# Reading a binder interface on a YhcH/YjgK/YiaL family protein

The target is a YhcH/YjgK/YiaL family protein from Bacteroidota; the sequence here may be one domain of it. The binder is a minibinder of 93 residues. Every structure and every outcome below comes from a computer model's assessment of binding, not from a laboratory measurement.

Target sequence: MVIDKIENYRLYSQLTKRLAKGFEFITTTDLKAIASGKHEIDSDKIFAIVQEYETKDESECVLEGHHKYIDIQYVISGVELMGFAPLTNQKMVEEDLEKDYTFYEGDTSLLRVEEGMFTLFFPEDLHRPCVKAGEVSKVKKVVVKVKI

Starting design: RARDIANAAFIEEARNEPQSDKAFQLQAEALVYAEERVPPGVTTPRGLARVAVRSLREFAEREAKEYPGNPAVQRFAGYARRTADRIEREYLQ

The target site mixes charge with greasy and aromatic patches. Lysines K38, K56 and K99 offer positive charge, while E52, E54, E64, E94 and D96 offer negative charge. Between them lie F47, I49, Y53, V62, Y101 and F103.

The binder meets this surface mainly with helix 1 and helix 2. Helix 2 does much of the work: its F24 packs on target Q51, Y53 and C130, and its A28 sits against G37, K38 and I49. The start of helix 4 and the loop before it reach target E94, D96 and K99. At each mutant, try to predict the outcome before reading on.

## R3M, A14V and E29Q

What happens when three contacts change together? In the starting design, the best design so far, R3 on helix 1 packs on target A35, A14 makes a backbone hydrogen bond to K56, and E29 on helix 2 forms a salt bridge with K38. The replacements are methionine, valine and glutamine.

Result: the mutant is far inferior by the score, so the starting design stays. The model gives no trustworthy placement for the new side chains. Glutamine has no charge to pair with K38, which may contribute, but the three effects can't be separated.

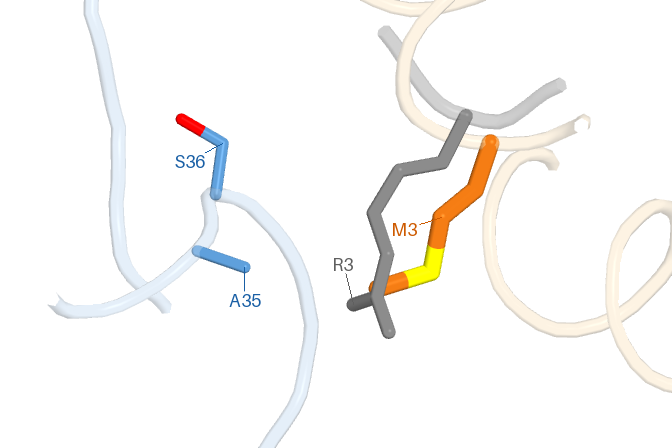
Close-up of R3M near target A35 and S36, with the old side chain gray, the new one orange and the target's residues blue. In every panel, a dashed line is a polar contact in that particular model; the text goes by what most predictions agree on, which may be fewer bonds.

## R15M

Does a salt bridge at the edge of helix 1 matter? R15 pairs with target E54, and methionine can't carry that charge.

Result: the mutant is level with the best design so far, which is kept. M15 only grazes K56. Small gains appear elsewhere, including N70 packing on D96 and Y101, and these may offset the lost charge pair.

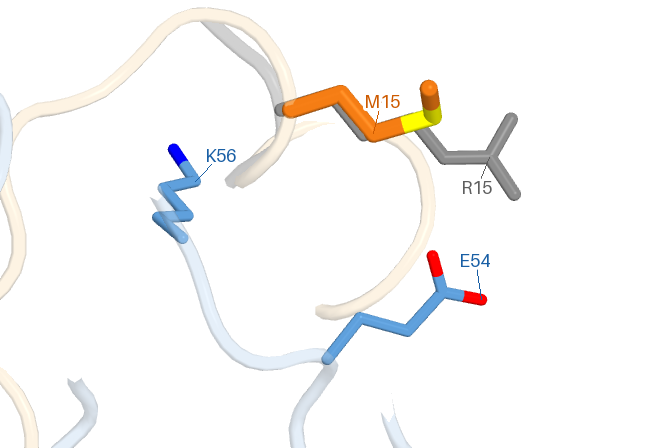
Close-up of R15M, with target E54 and K56.

## N7Y

Can helix 1 take a large aromatic residue here? N7 is a modest polar residue that hydrogen-bonds to target E52. Tyrosine is also able to hydrogen-bond, but is much bigger.

Result: the mutant is expected to be a far weaker binder, and N7 stays. No reliable pose emerges for Y7. This is the only replacement, so the penalty belongs to it, and its bulk is a likely reason.

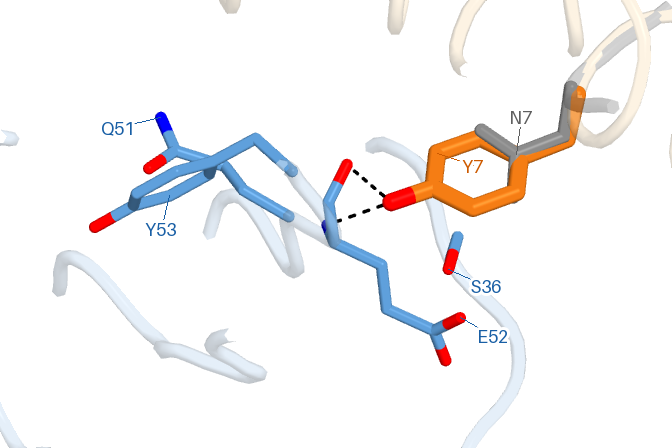
Close-up of N7Y, with target S36, Q51, E52 and Y53.

## F24K, L26A and Y67I

How much do the binder's large hydrophobic and aromatic residues matter? F24 packs on target Q51, Y53 and C130. L26, also on helix 2, makes only slight contact with K99. Y67, in the loop before helix 4, packs on E98 and K99. They become lysine, alanine and isoleucine.

Result: the mutant falls far behind in the prediction, and the best design so far is unchanged. The new contacts can't be read with confidence. Swapping an aromatic ring for a charged chain at position 24 probably hurts, though the trio hides each share.

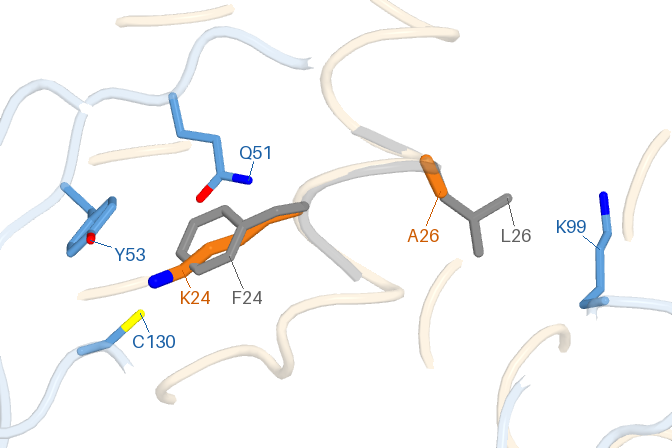
Close-up of F24K and L26A, laid onto the earlier design's pose, with target Q51, Y53, K99 and C130.

## K22M, Q25E and E66R

Is lysine the right partner for a patch that already holds a lysine? K22 on helix 2 hydrogen-bonds to the backbone of target K99 and packs on K99 and Y101. Q25 packs on F47 and I49, while E66 on helix 3 has no steady target contact. The replacements are methionine, glutamate and arginine.

Result: the mutant is superior by the score and becomes the best design so far, carrying all three replacements forward. M22 now packs on D96, K99, Y101 and F103; E25 keeps its packing and adds a hydrogen bond to Y101. An uncharged side chain plausibly suits the aromatic part of this patch better, but the gain is shared among three replacements.

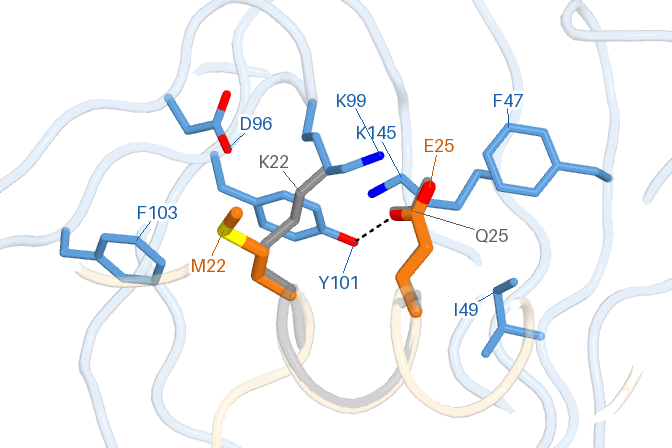
Close-up of K22M and Q25E, with target F47, I49, D96, K99, Y101, F103 and K145.

## E63K and R75M

What if two salt bridges are removed at once? E63 on helix 3 pairs with target K99, and R75 on helix 4 pairs with E94. Lysine reverses the first charge; methionine removes the second.

Result: affinity is expected to be reduced, so both original residues stay. K63 sits near K99 with like charge, and M75 has no steady contact. Repulsion and a lost charge pair fit the decline, even though E25 gains a salt bridge with K99.

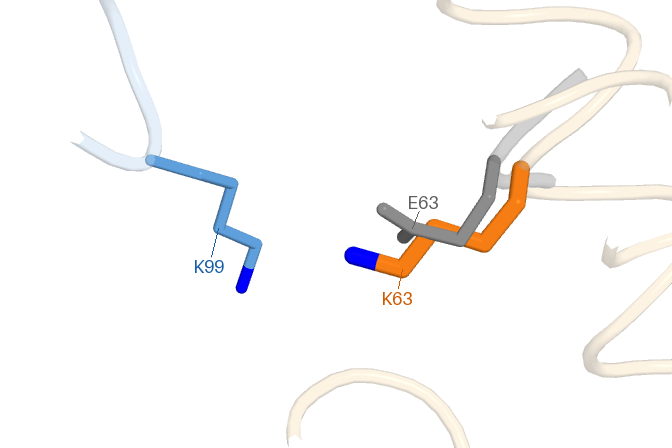
Close-up of E63K, with target K99.

## E17A and E29D

Does the length of an acidic side chain matter? E17, in the loop after helix 1, makes a backbone hydrogen bond to target K56. E29 packs on K38 and forms salt bridges with K38 and K99. Alanine replaces the first, and the shorter acid aspartate the second.

Result: the mutant comes out behind in the prediction and is set aside. A17 keeps the backbone bond, while D29 keeps only the salt bridge with K38. The shorter reach of aspartate is a plausible reason, but E17A isn't tested separately.

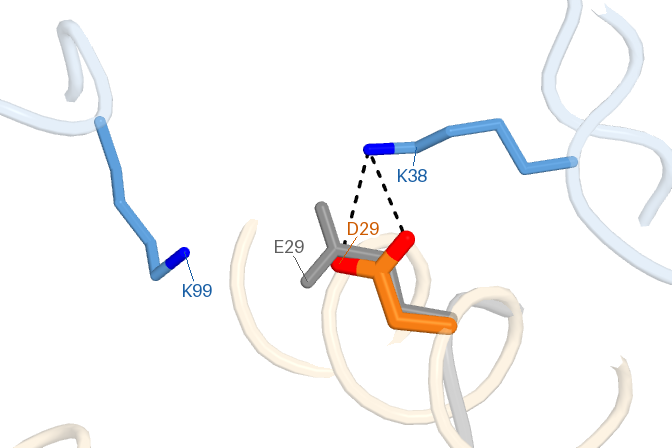
Close-up of E29D, with target K38 and K99.

## A28M

Would a longer hydrophobic side chain fill the helix 2 contact better? A28 packs on target G37, K38 and I49, and methionine offers more surface.

Result: far inferior by the score; A28 stays. M28 touches S36, G37, I49 and Q51, yet N7 loses its hydrogen bond to E52. More contact is not more predicted affinity here, probably because the small alanine suits a close approach.

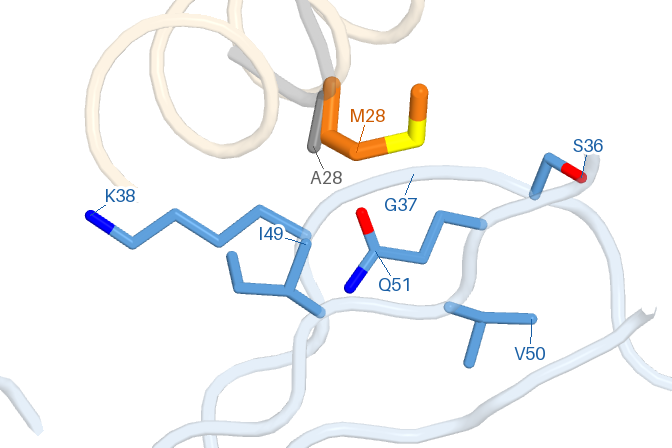
Close-up of A28M, with target S36, G37, K38, I49, V50 and Q51.

## I11L and L31I

Do side chains of equal size and greasiness swap freely? I11 on helix 1 packs on target E52, and L31 on helix 2 packs on S36. Each takes the other's identity.

Result: the mutant is expected to be a weaker binder, and the best design so far holds. L11 shifts to Y53, and I31 packs on S36 and G37. Only side-chain shape differs, so fit may be involved, but the contacts don't clearly explain the drop.

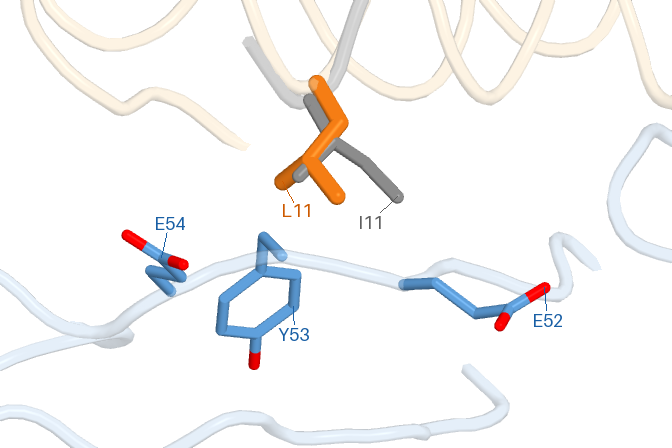
Close-up of I11L, with target E52, Y53 and E54.

## N16E

Can a negative charge near the end of helix 1 exploit target K56? N16 makes only faint contact with that lysine, and glutamate brings the opposite charge.

Result: no real difference in the prediction, so N16 is retained. E16 still makes only faint contact with K56, which suggests the added charge is not well engaged.

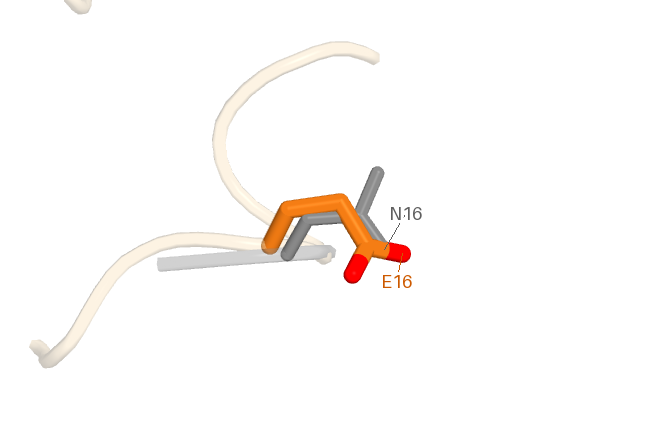
Close-up of N16E, where no target residue is close enough to be drawn.

## M22I

Is a flexible or a branched hydrophobic residue better at position 22? M22 packs on target D96, K99, Y101 and F103. Isoleucine is uncharged too, but more compact.

Result: the mutant comes out ahead and becomes the best design so far, with I22 carried forward. I22 gives up D96 but keeps K99, Y101 and F103. Its less flexible side chain may suit this patch, though other contacts shift too: R3 gains a hydrogen bond to the backbone of S36, while E25 loses its bond to Y101.

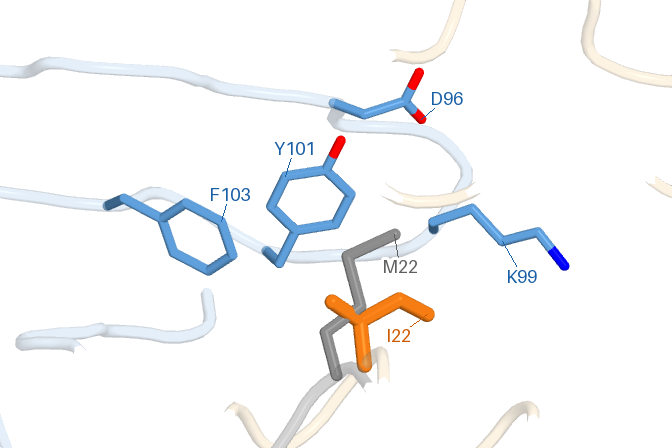
Close-up of M22I, with target D96, K99, Y101 and F103.

## A23K and N70S

Can a smaller polar residue do asparagine's job? N70, in the loop before helix 4, hydrogen-bonds to and packs on target D96 and Y101. A23 on helix 2 has no steady target contact. Serine and lysine take their places.

Result: this mutant is expected to enhance affinity and is the new best design so far, keeping both replacements. S70 retains both hydrogen bonds and still packs on D96; K23 has no steady contact. Q19 gains backbone hydrogen bonds with E60 and V62. Which replacement brings the benefit is unresolved.

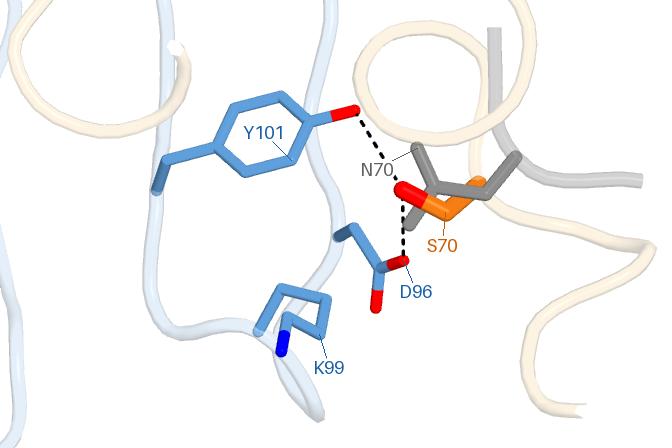
Close-up of N70S, with target D96, K99 and Y101.

## I22F and V73M

Would an aromatic ring improve on isoleucine beside Y101 and F103? I22 packs on both and on K99, while V73 on helix 4 packs on K99. Phenylalanine and methionine are tried together.

Result: the prediction puts the mutant on a par with the best design so far, which stays. F22 keeps the same three packing partners, and M73 still packs on K99. That similarity fits the flat outcome.

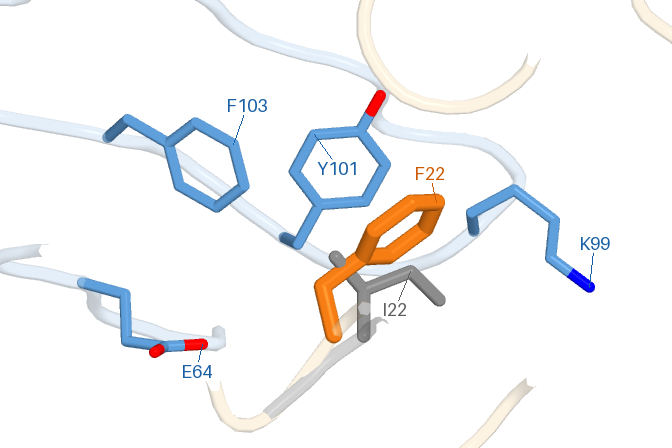
Close-up of I22F, with target E64, K99, Y101 and F103.

## R3K and Y67M

Is positive charge enough at position 3, and greasiness enough at 67? R3 packs on target A35; Y67 packs on E98 and K99. Lysine keeps the charge, while methionine drops the aromatic ring.

Result: the mutant is far behind in the prediction, so R3 and Y67 stay. K3 has no steady contact and M67 moves to D96. Losing the aromatic ring may weaken the loop's contact, but the two replacements share the blame.

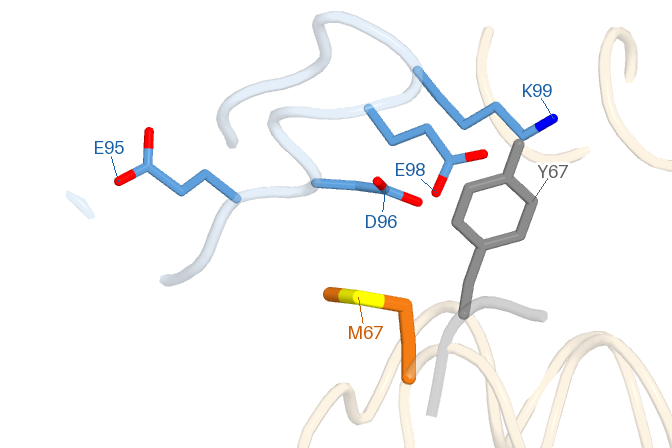
Close-up of Y67M, with target E95, D96, E98 and K99.

## A14S and A28M

Can a small polar residue on helix 1 accompany a larger one on helix 2? A14 makes a backbone hydrogen bond to target K56. A28 packs on G37, K38 and I49 and shares a backbone hydrogen bond with K38. They become serine and methionine.

Result: inferior by the score, and both alanines remain. S14 has no steady contact; M28 reaches S36, G37, I49 and V50 but loses its bond with K38. Contacts from N7, I11 and R15 vanish as well. Bulk at position 28 is again a likely problem, with serine's share unclear.

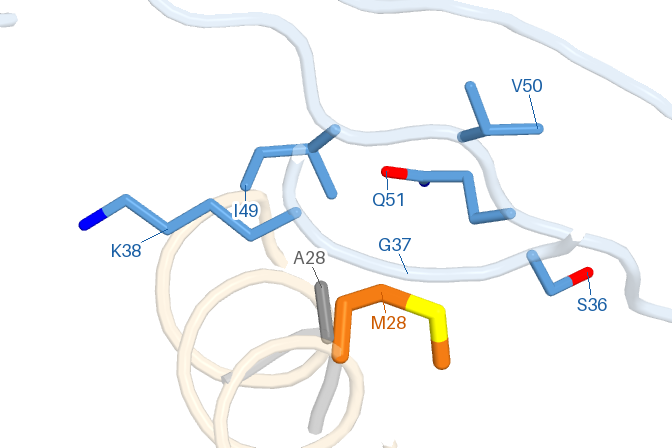
Close-up of A28M, with target S36, G37, K38, I49, V50 and Q51.

## P71A and A72G

Does the start of helix 4 need its exact residues? P71 packs on target E94. A72 makes backbone hydrogen bonds to E94 and Y101 and packs on Y101. Both are trimmed, to alanine and glycine.

Result: the mutant is neither stronger nor weaker in the prediction, and the best design so far stands. A71 has only light contact with E94 and Y101, while G72 keeps its backbone bond to Y101. Surviving backbone contact may cushion the loss of side-chain packing.

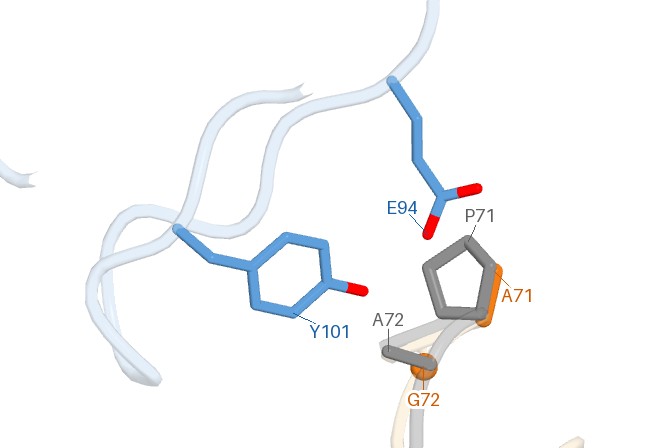
Close-up of P71A and A72G, with target E94 and Y101.

## I11M and A14G

Can helix 1 tolerate a flexible side chain and a missing one? I11 packs on target E52, and A14 makes its backbone hydrogen bond to K56. The replacements are methionine and glycine.

Result: predicted affinity is essentially unchanged, so I11 and A14 remain. M11 still packs on E52 and G14 keeps the bond to K56, in line with the even outcome.

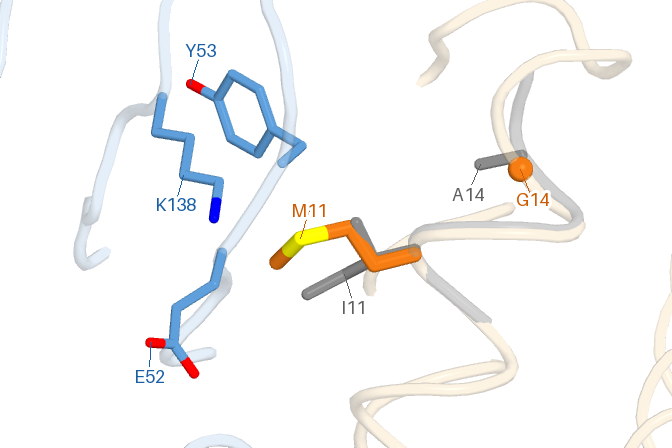
Close-up of I11M and A14G, with target E52, Y53 and K138.

## The overall best design

The overall best carries K22I, A23K, Q25E, E66R and N70S relative to the start, and is far superior by the score. Whether it binds in reality remains unknown.

Final design: RARDIANAAFIEEARNEPQSDIKFELQAEALVYAEERVPPGVTTPRGLARVAVRSLREFAEREAKRYPGSPAVQRFAGYARRTADRIEREYLQ

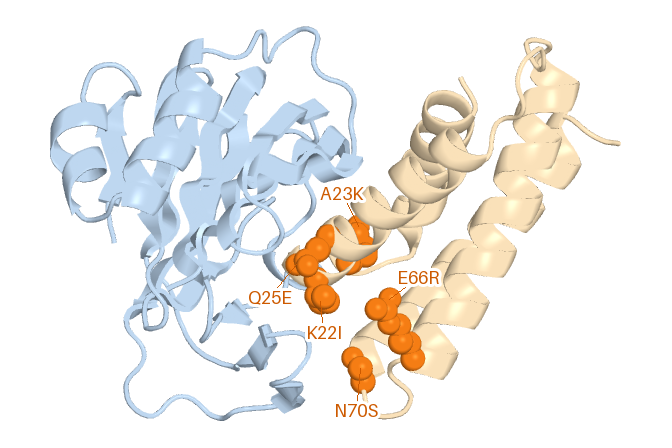
The whole final complex, with the target pale blue, the binder pale orange and the side chains that differ from the start shown as orange spheres.

## What this target wants from a binder

The predictions favor a helix 2 that lies close to the target. Position 28 should stay small: methionine loses both alone and beside A14S. Position 22 should be hydrophobic against target K99, Y101 and F103. Isoleucine beats methionine directly, and phenylalanine holds level alongside V73M. F24 is best kept as an aromatic contact for Y53 and its neighbors, though its only test is a combined one.

Charge should complement the target's. An acid at position 29 faces K38, and glutamate looks preferable to aspartate or glutamine, with the caveat that both were tried in company. E63 opposite K99 and R75 opposite E94 also look worth keeping, but they were changed only together. Not every salt bridge counts equally: losing the one between R15 and target E54 costs nothing noticeable.

On helix 1, keep N7 facing E52 and avoid tyrosine there. R3 and Y67 also deserve caution, since every mutant that changes either one does far worse, always with other replacements present. At position 14, the backbone bond to K56 seems to matter more than the side chain: glycine keeps it without a penalty, though I11M was changed alongside. Near D96 and Y101, a small polar residue such as S70 serves well.

The broad lesson is to match charge, keep close contacts small, and judge a larger side chain by what it displaces as well as by what it touches.